# Binder design notes: the molybdopterin synthase sulfur carrier subunit

The target is the molybdopterin synthase sulfur carrier subunit from Actinomycetes, possibly a single domain of a longer protein.

Target sequence: MQLTVRYFAGARAAAGRTEETAPAGRSLDELTTELAERHGERLAAVLRVASFLVDGVACHDRQVPLPAGATIDVLPPFAGG

Starting binder, 88 residues: SNFLKNAEHNPGFLILKHVAADVDPELGKQYFAARKSEEKLKEVLKKAIRKAPKAAVELMIALAPDLQARPEMRDFGKLFAKALEEVL

The two are predicted to dock like this:
Amino acid sequence: MQLTVRYFAGARAAAGRTEETAPAGRSLDELTTELAERHGERLAAVLRVASFLVDGVACHDRQVPLPAGATIDVLPPFAGG
Amino acid sequence: SNFLKNAEHNPGFLILKHVAADVDPELGKQYFAARKSEEKLKEVLKKAIRKAPKAAVELMIALAPDLQARPEMRDFGKLFAKALEEVL
């Protein structure tokens, strides 16, 4: 089953689309590397600081394999600063 | 209330849950528990906004174009805007 990636705010602008699919069997690190290669440095920069939801749950461990068929939401960073 | 159907899959609902949880994990839990009531959701969001008003305003501005791109987020965008208005 493929992953679904949904882009919001700066990520949507950088990717040039609202969403797309990606091959299964990825961690967030692997997925974000591949998306950066696909879309270029503007998206790469956004992904380095983005917050991620995996099936609606915040995911901070970028090394853990993503569930099959997961939906990944790429959000602007929210933590105050 | 109709827009609360299947809320747990809606990106608007999920983003606002994340907002509440990022401010305070207890508010994230309260938000999810309130998922069947628009008024309760708004009250939890107001608590989160009071704790991080600048970050909440900046997020609303950042997401405004996404409301046009994703009509399914519109009702949650209105909910967030109303919560912001009532706090600020």
């Amino acid at each position: 089953m493929q992953l679904t990636v949904r882009y919001f705010a700066g990520a949507r602008a950088a990717a040039g689309r609202t969403e797309e699919t990606a091959p299964a069997g990825r961690s967030l690190d692997e997925l974000t590397t591949e998306l950066a290669e696909r879309h270029g440095e503007r998206l790469a920069a956004v992904l380095r600081v983005a917050s991620f939801l995996v099936d609606g749950v915040a995911c901070h461990d970028r090394q853990v394999p993503l569930p099959a068929g997961a939906t990944i939401d790429v959000l602007p960073p929210f933590a105050g600063g | 209330s109709n827009f609360l159907k299947n809320a747990e899959h809606n990106p608007g609902f999920l983003i606002l849950k994340h907002v509440a949880a990022d401010v305070d994990p207890e508010l994230g839990k309260q938000y999810f528990a309130a998922r069947k009531s628009e008024e309760k959701l708004k009250e939890v969001l107001k608590k989160a906004i009071r704790k991080a008003p600048k970050a909440a305003v900046e997020l609303m501005i950042a997401l405004a174009p996404d409301l046009q791109a994703r009509p399914e987020m519109r009702d949650f965008g209105k909910l967030f805007a109303k919560a912001l208005e009532e706090v600020l």

Every structure and every outcome below was computed; none of it was measured in a laboratory.

## Helix 1, the R70 loop and the foot of helix 4

The first design carried the replacement H18F. For this variant, predicted affinity for the target fell far below that of the current lead, which here was the starting binder. H18 sits on the binder's helix 1, where it rested against the target's L53. The phenylalanine variant gave no placement that could be trusted, so its contacts cannot be read. Phenylalanine keeps an aromatic ring but gives up histidine's polar nitrogens, which may matter here, although the single greasy contact to L53 does not show why. The starting binder stayed in the lead.

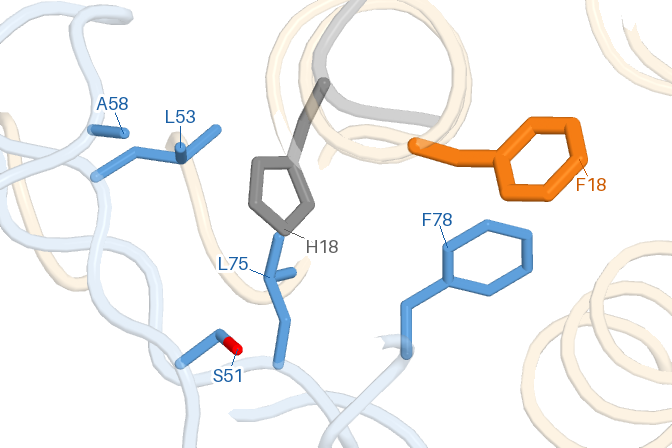
H18F, with the old side chain in gray, the new one in orange and the target's S51, L53, A58, L75 and F78 in blue, the variant laid onto the earlier design's pose. In every panel, a dashed line is a polar contact in that particular model; the text counts only contacts that most of the models share.

The second design carried P11Y. It was predicted to weaken affinity for the target, and by a large margin. P11, near the start of helix 1, lay against the target's R6 and F8. With tyrosine there, the model could not settle on a reliable arrangement. Tyrosine is much larger than proline, so a likely reason is that the space beside R6 and F8 was too small for it. The lead did not change.

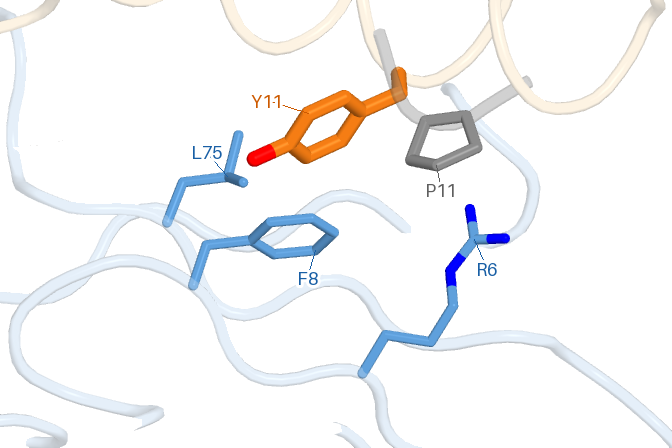
P11Y beside the target's R6, F8 and L75, with the variant laid onto the earlier design's pose.

Next came R70M, a change in the loop between helices 4 and 5. Its modelled effect on the binder's hold on the target was a much looser one. In the lead, R70 did several jobs. It formed a salt bridge with the target's E19, its side chain hydrogen-bonded to the backbone of Y7 and T18, and it lay along F8 and T18. All this outweighed, it seems, having the like-charged R6 of the target close by. Methionine is long but uncharged, so it cannot replace the salt bridge, and that loss probably explains much of the fall. No dependable pose came back, and R70 was kept.

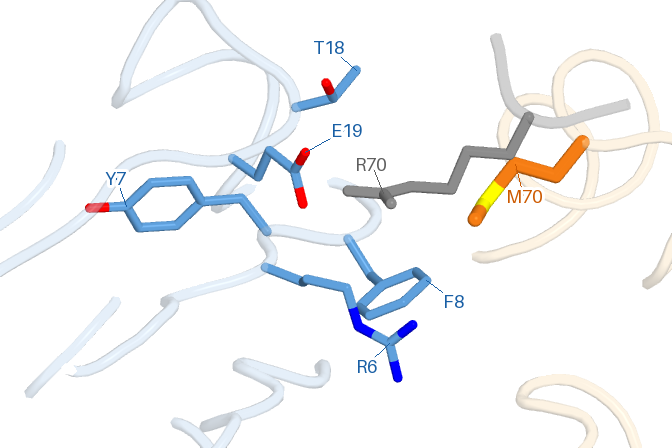
R70M, with the target's R6, Y7, F8, T18 and E19 drawn.

The following design returned to the start of helix 1 with P11E. Following this replacement, predicted binding to the target was greatly reduced. Proline had touched the target's R6 and F8, and a glutamate might have been expected to pair with the positive charge of R6. The model found no convincing placement in which it did so. Tyrosine and glutamate differ in character, but both are larger than proline, so limited room at this position remains the simplest inference. Proline stayed in the lead.

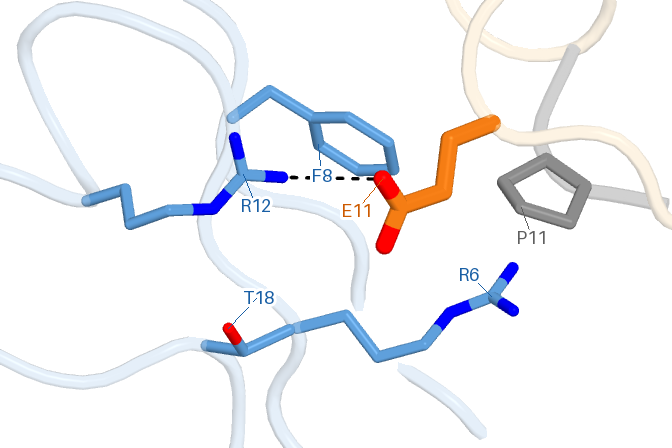
P11E near the target's R6, F8, R12 and T18.

The next design carried D66S, near the end of helix 4. On the matter of D66S, computed binding suffered badly. D66 had formed a salt bridge with the target's R12, its side chain had hydrogen-bonded to the backbone of A9, and it had also rested against F8 and R12. Serine is polar but shorter and has no charge. It therefore cannot form the salt bridge, which is the likeliest reason for the drop. The variant's own pose was too uncertain to interpret, and the lead kept its aspartate.

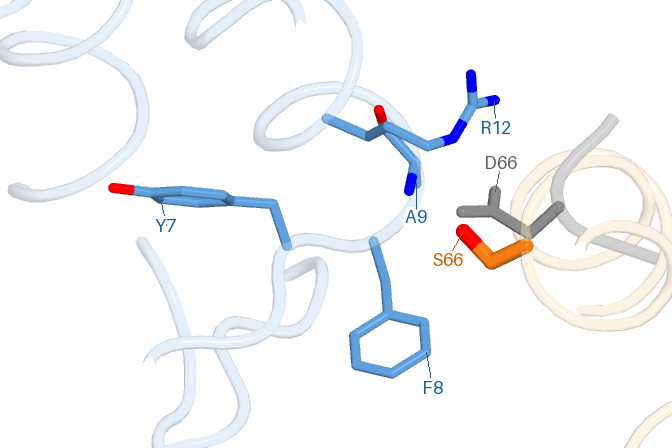
D66S at the target's Y7, F8, A9 and R12, with the variant laid onto the earlier design's pose.

## Along helix 1, from G56 to the target's tail

The next design carried L14I. For this variant, affinity for the target was predicted to fall far below the current lead's. L14 is on helix 1 and sat against the target's G56. Isoleucine has the same number of atoms as leucine and is just as greasy, so neither size nor polarity accounts for so large a drop. The variant yielded no trustworthy pose, and the contacts leave the result unexplained. Leucine remained.

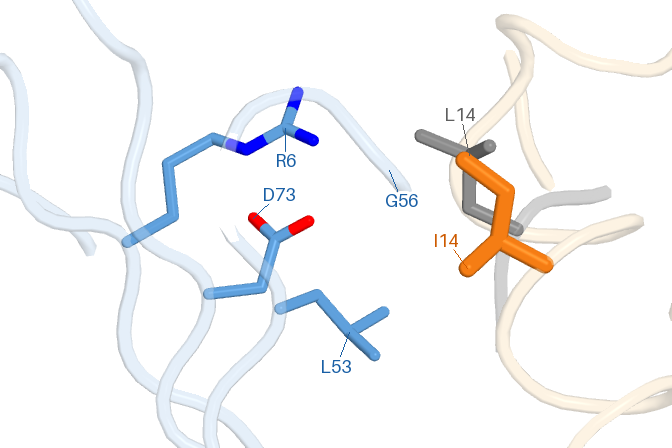
L14I, with the target's R6, L53, G56 and D73 drawn.

One turn or so further along helix 1, the next design carried V19M. The replacement was predicted to improve affinity for the target, by a plain margin rather than a dramatic one. V19 had rested against F78, in the target's C-terminal tail. In the new model M19 only grazed that ring, so the contacts at this position do not explain the gain. Methionine is longer and more flexible than valine, which may help it adapt to the tail, but that is a tentative reading. V19M was carried forward, and the binder containing it became the current lead.

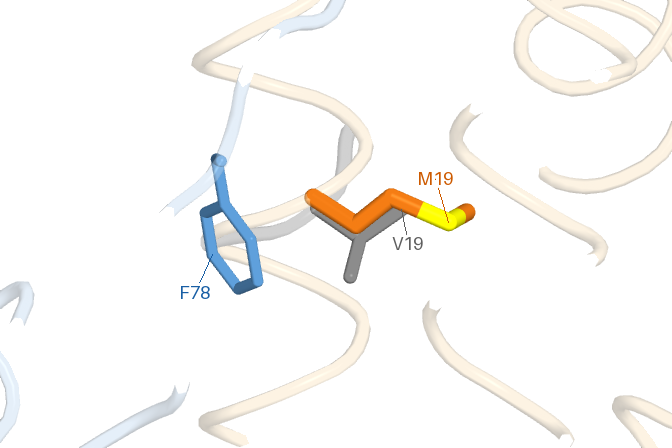
V19M beside the target's F78.

The next design added V23H to that lead. The change was modelled as leaving the binder with a much looser hold on the target. V23 lies one turn beyond position 19. It had touched F78 in the starting binder but had no steady partner on the target in the current lead. The new histidine made only a glancing contact with the target's A79. Histidine is larger and more polar than valine and gained little in return, yet the contacts alone do not account for a fall of this size. V23 was kept.

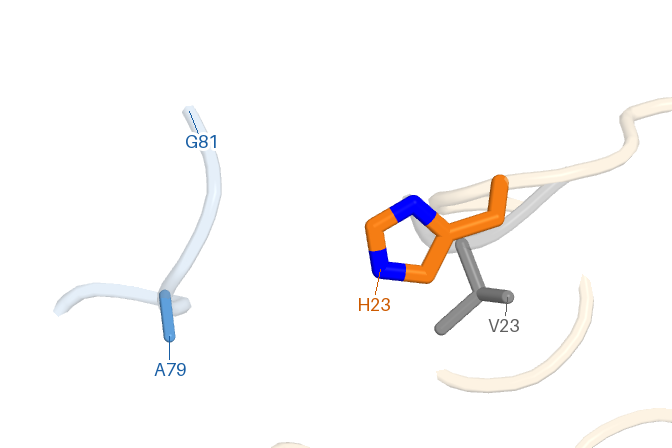
V23H, with the target's A79 and G81 drawn.

H18F was then tried again, this time in the lead carrying V19M. Following H18F, predicted binding to the target was once more greatly reduced. H18 now had more neighbours than in the starting binder, resting against the target's L53, L75 and F78. Such greasy surroundings might seem to invite phenylalanine, but again no reliable pose emerged. The repeat suggests that something about histidine itself, perhaps its polarity, is useful here, though the contacts seen so far were not polar. H18 stayed.

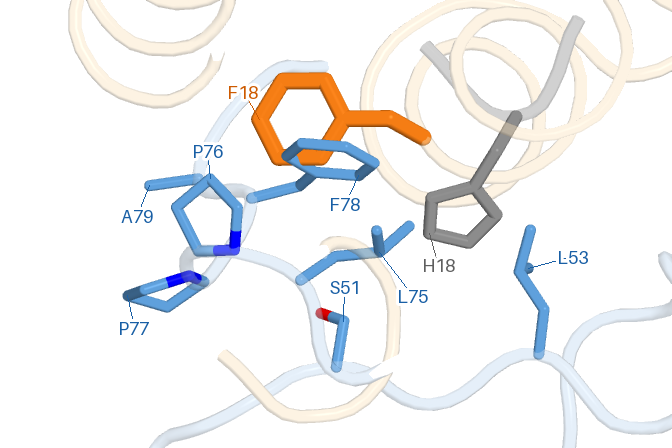
H18F in the lead carrying V19M, with the target's S51, L53, L75, P76, P77, F78 and A79 drawn and the variant laid onto the earlier design's pose.

## Helices 1 and 4 around F78 and G56

The next design moved to helix 4 with L59E. On the matter of L59E, computed binding improved by a large margin. L59 had simply rested against the target's F78. The side chain of E59 hydrogen-bonded to the backbone of G10 while still lying against P76 and F78. A polar group that finds a partner without giving up its greasy neighbours is a plausible source of the gain.

The whole pose shifted as well, so the credit cannot go to that one contact with certainty. H18 gained a hydrogen bond to the target's S51, and M19 now rested firmly on F78. In exchange, P11 lost its contacts with R6 and F8, and K17 lost a hydrogen bond to the backbone of G56. L59E was carried forward, and the current lead now held V19M and L59E.

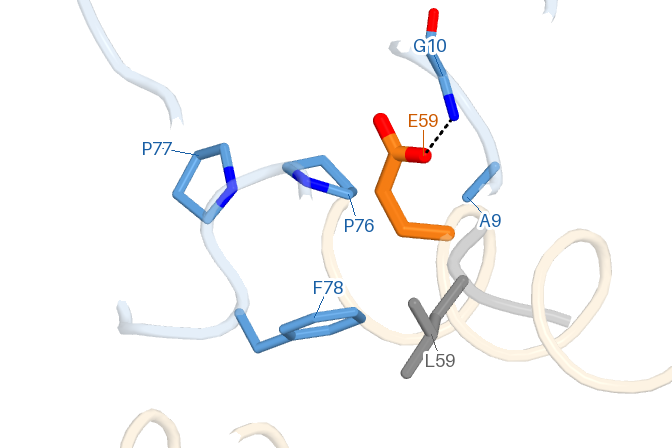
L59E near the target's A9, G10, P76, P77 and F78, with the old binder laid onto the new pose.

With that lead in place, the next design carried M19L on helix 1. For the M19L variant, predicted affinity for the target stayed level with the current lead's. Methionine and leucine both lay against the target's F78, and both are greasy side chains of similar size, so a near tie is unsurprising. One neighbour moved: L63 on helix 4 lost its own contact with F78. The lead kept methionine.

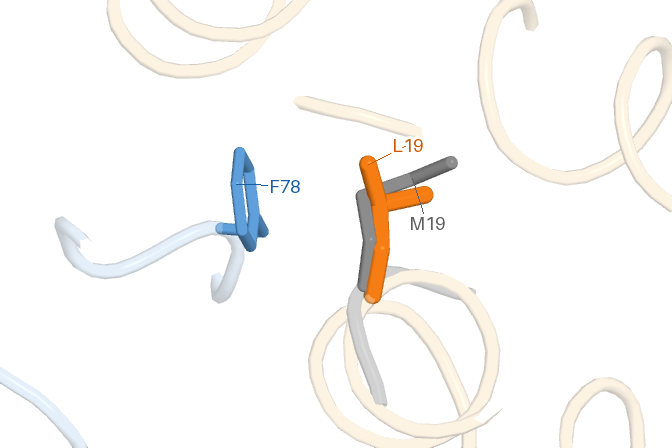
M19L against the target's F78.

Position 14 came up again with L14H. The replacement was predicted to leave affinity for the target about as it was. Leucine and histidine both rested against the target's G56. Glycine has no side chain to favour a greasy partner over a polar one, which may be why the swap cost so little. Leucine was retained.

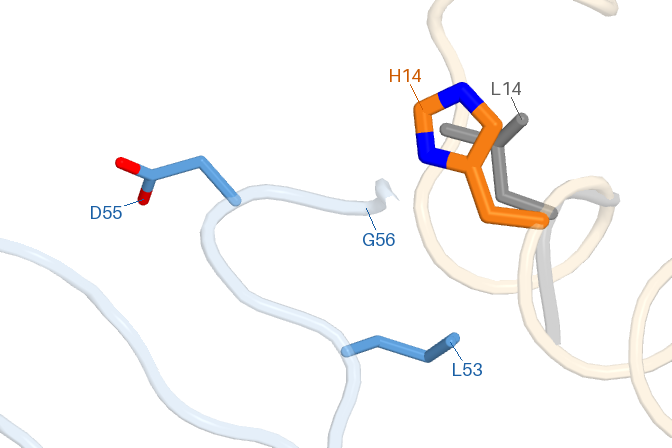
L14H, with the target's L53, D55 and G56 drawn.

The same position was then given L14M. The computed effect on the binder's hold on the target was neither tighter nor looser. Methionine also lay against G56, as leucine and histidine had. In this pose, then, side chains of quite different character were tolerated, while the earlier failure of isoleucine, tested before the pose shifted, still has no clear cause. The lead was unchanged.

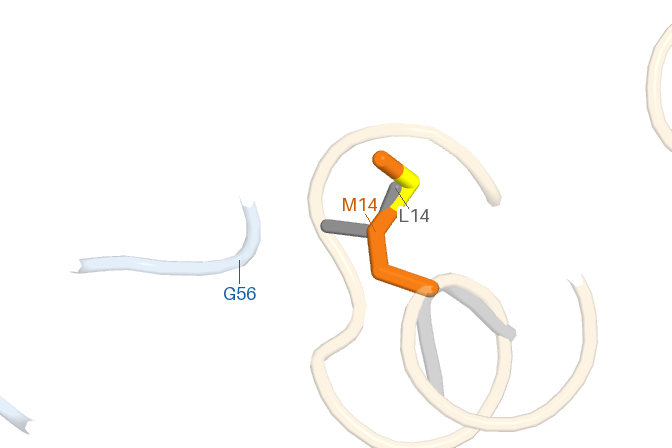
L14M beside the target's G56.

## Helices 4 and 5 over F8, A9 and F78

The next design carried A62S on helix 4. Following A62S, predicted binding to the target was essentially unaltered. Both alanine and serine rested against the target's A9, and serine added a hydrogen bond to R12. Meanwhile D22, on helix 1, lost the hydrogen bond from its side chain to the backbone of A79. One polar contact gained and another lost may roughly cancel. Alanine stayed in the lead.

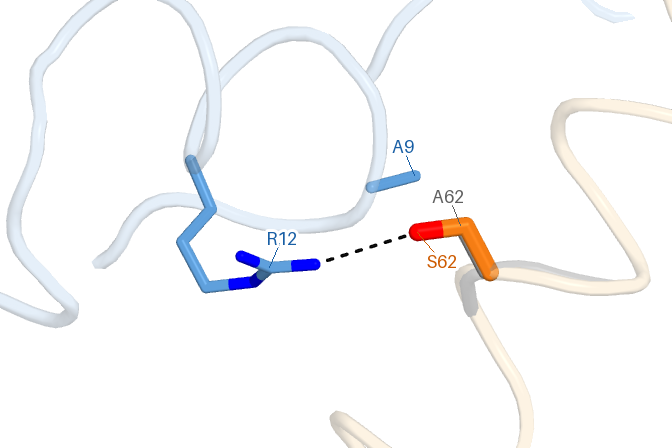
A62S near the target's A9 and R12.

The next design carried M73V on helix 5. On the matter of M73V, computed binding suffered, by a plain margin. M73 had rested against the target's F8, whereas V73 had no steady contact with the target at all. Valine is shorter, so it probably could not reach that ring. Nearby, R70 gained a hydrogen bond to the backbone of Y7 but no longer lay against R6. Methionine was kept.

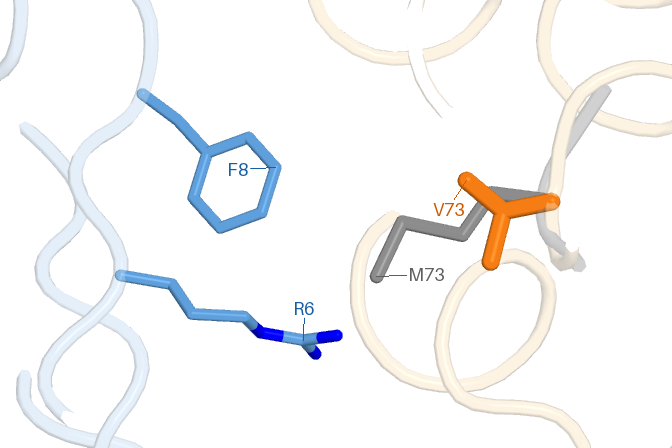
M73V, with the target's R6 and F8 drawn.

Position 62 was tried again with A62I. For the A62I variant, predicted affinity for the target stayed about level with the current lead's. Isoleucine is much bulkier than alanine, but like alanine it touched only A9. The extra greasy surface seems to have found nothing more to cover on the target, which fits the lack of any gain. Alanine remained.

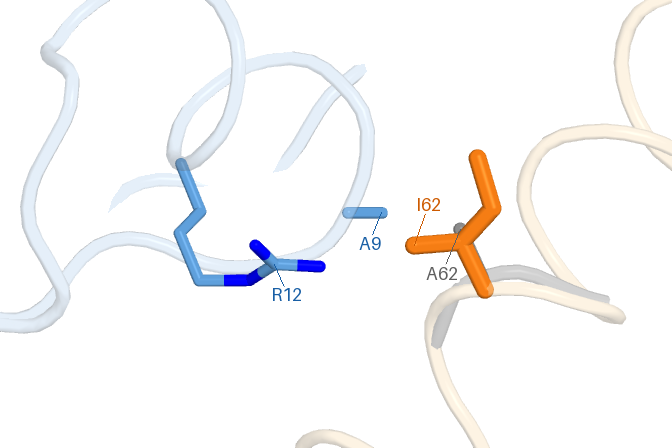
A62I near the target's A9 and R12.

The next design carried M60W, also on helix 4. It was predicted to weaken affinity for the target severely. Both M60 and W60 lay against the target's F78, so the direct contact survived. The damage appeared elsewhere: V23 lost its contact with F78, while R70 lost its salt bridge with E19 and its contact with R6, gaining only a hydrogen bond to the backbone of Y7. Tryptophan is far larger than methionine and may have pushed its surroundings out of place. M60 was kept.

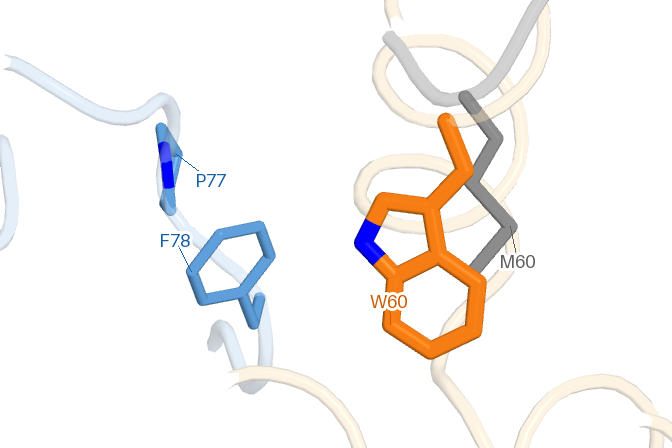
M60W, with the target's P77 and F78 drawn.

Further down helix 4, the next design carried L67N. The modelled effect on the binder's hold on the target was a much looser one. L67 had rested against the target's F8. Asparagine is close to leucine in size but polar, so it makes a poor partner for a greasy aromatic ring, and this is the likely reason for the fall. No dependable pose was found, and leucine stayed.

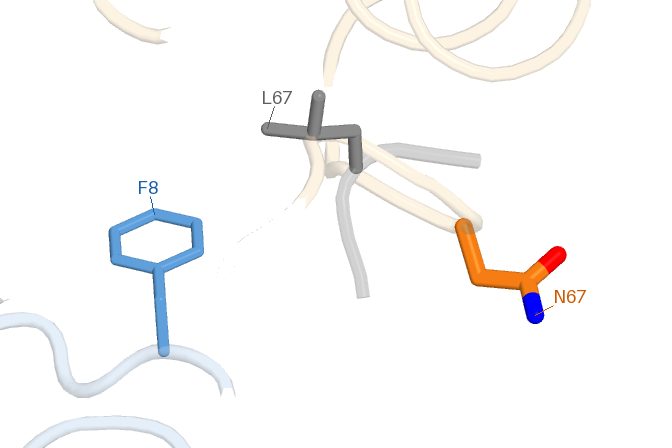
L67N at the target's F8, with the variant laid onto the earlier design's pose.

One turn back, the next design carried L63M. Following L63M, predicted binding to the target was practically unaltered. Leucine and methionine both touched F8 and F78, and E59 picked up an extra contact with A9. One greasy, flexible side chain replaced another of similar size, which fits the level result. The lead kept L63.

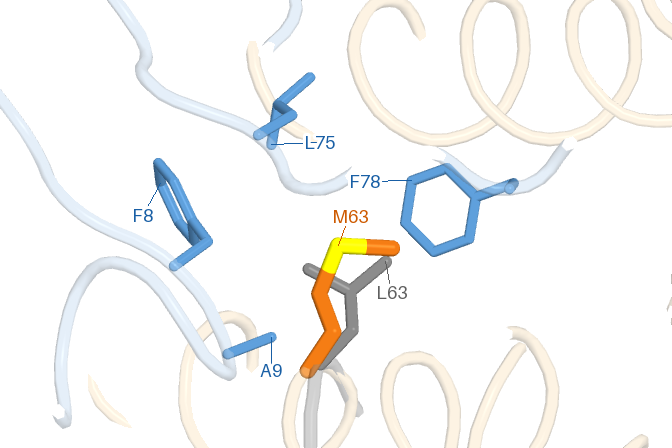
L63M, with the target's F8, A9, L75 and F78 drawn.

The best design overall was therefore the starting binder with V19M + L59E, predicted to bind far better than the binder it came from.

Final binder: SNFLKNAEHNPGFLILKHMAADVDPELGKQYFAARKSEEKLKEVLKKAIRKAPKAAVEEMIALAPDLQARPEMRDFGKLFAKALEEVL

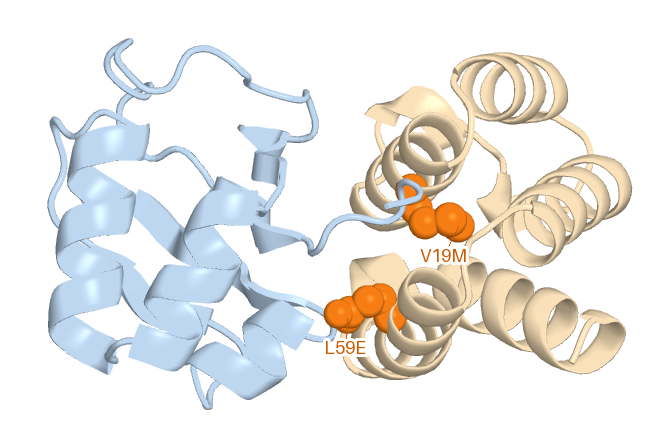
The whole final complex, with the target in pale blue, the binder in pale orange and the side chains that differ from the start, at positions 19 and 59, as orange spheres.

## What this target wants from a binder

The predictions favor a greasy face framed by a few well-placed polar groups. Two of the target's rings anchor that face. F8 calls for L63, L67 and M73: asparagine at 67 and the shorter valine at 73 were both predicted to cost affinity, while methionine served as well as leucine at 63. F78 calls for M19, M60 and L63. At 19, methionine or leucine will do. At 60, tryptophan kept the contact but came with losses elsewhere, so greater bulk is best avoided there.

The polar positions appear less forgiving. D66 should keep its negative charge for the target's R12, and R70 its positive charge for E19. At 59, glutamate reaches the backbone of G10 and is favored over leucine, though the shift in pose shares the credit. H18 should stay histidine. Phenylalanine failed there twice, and although both tests came before the hydrogen bond to S51 appeared, that bond is one more reason to keep it.

Other positions offer more freedom. At 62, alanine, serine and isoleucine were predicted to be equivalent, as were leucine, methionine and histidine at 14. Isoleucine at 14 is the unexplained exception, seen only in the earlier pose. V23 is better left alone, since histidine there was costly. The warning against larger residues at P11 also dates from the earlier pose; P11 has since lost its contacts with the target, so that advice may no longer hold.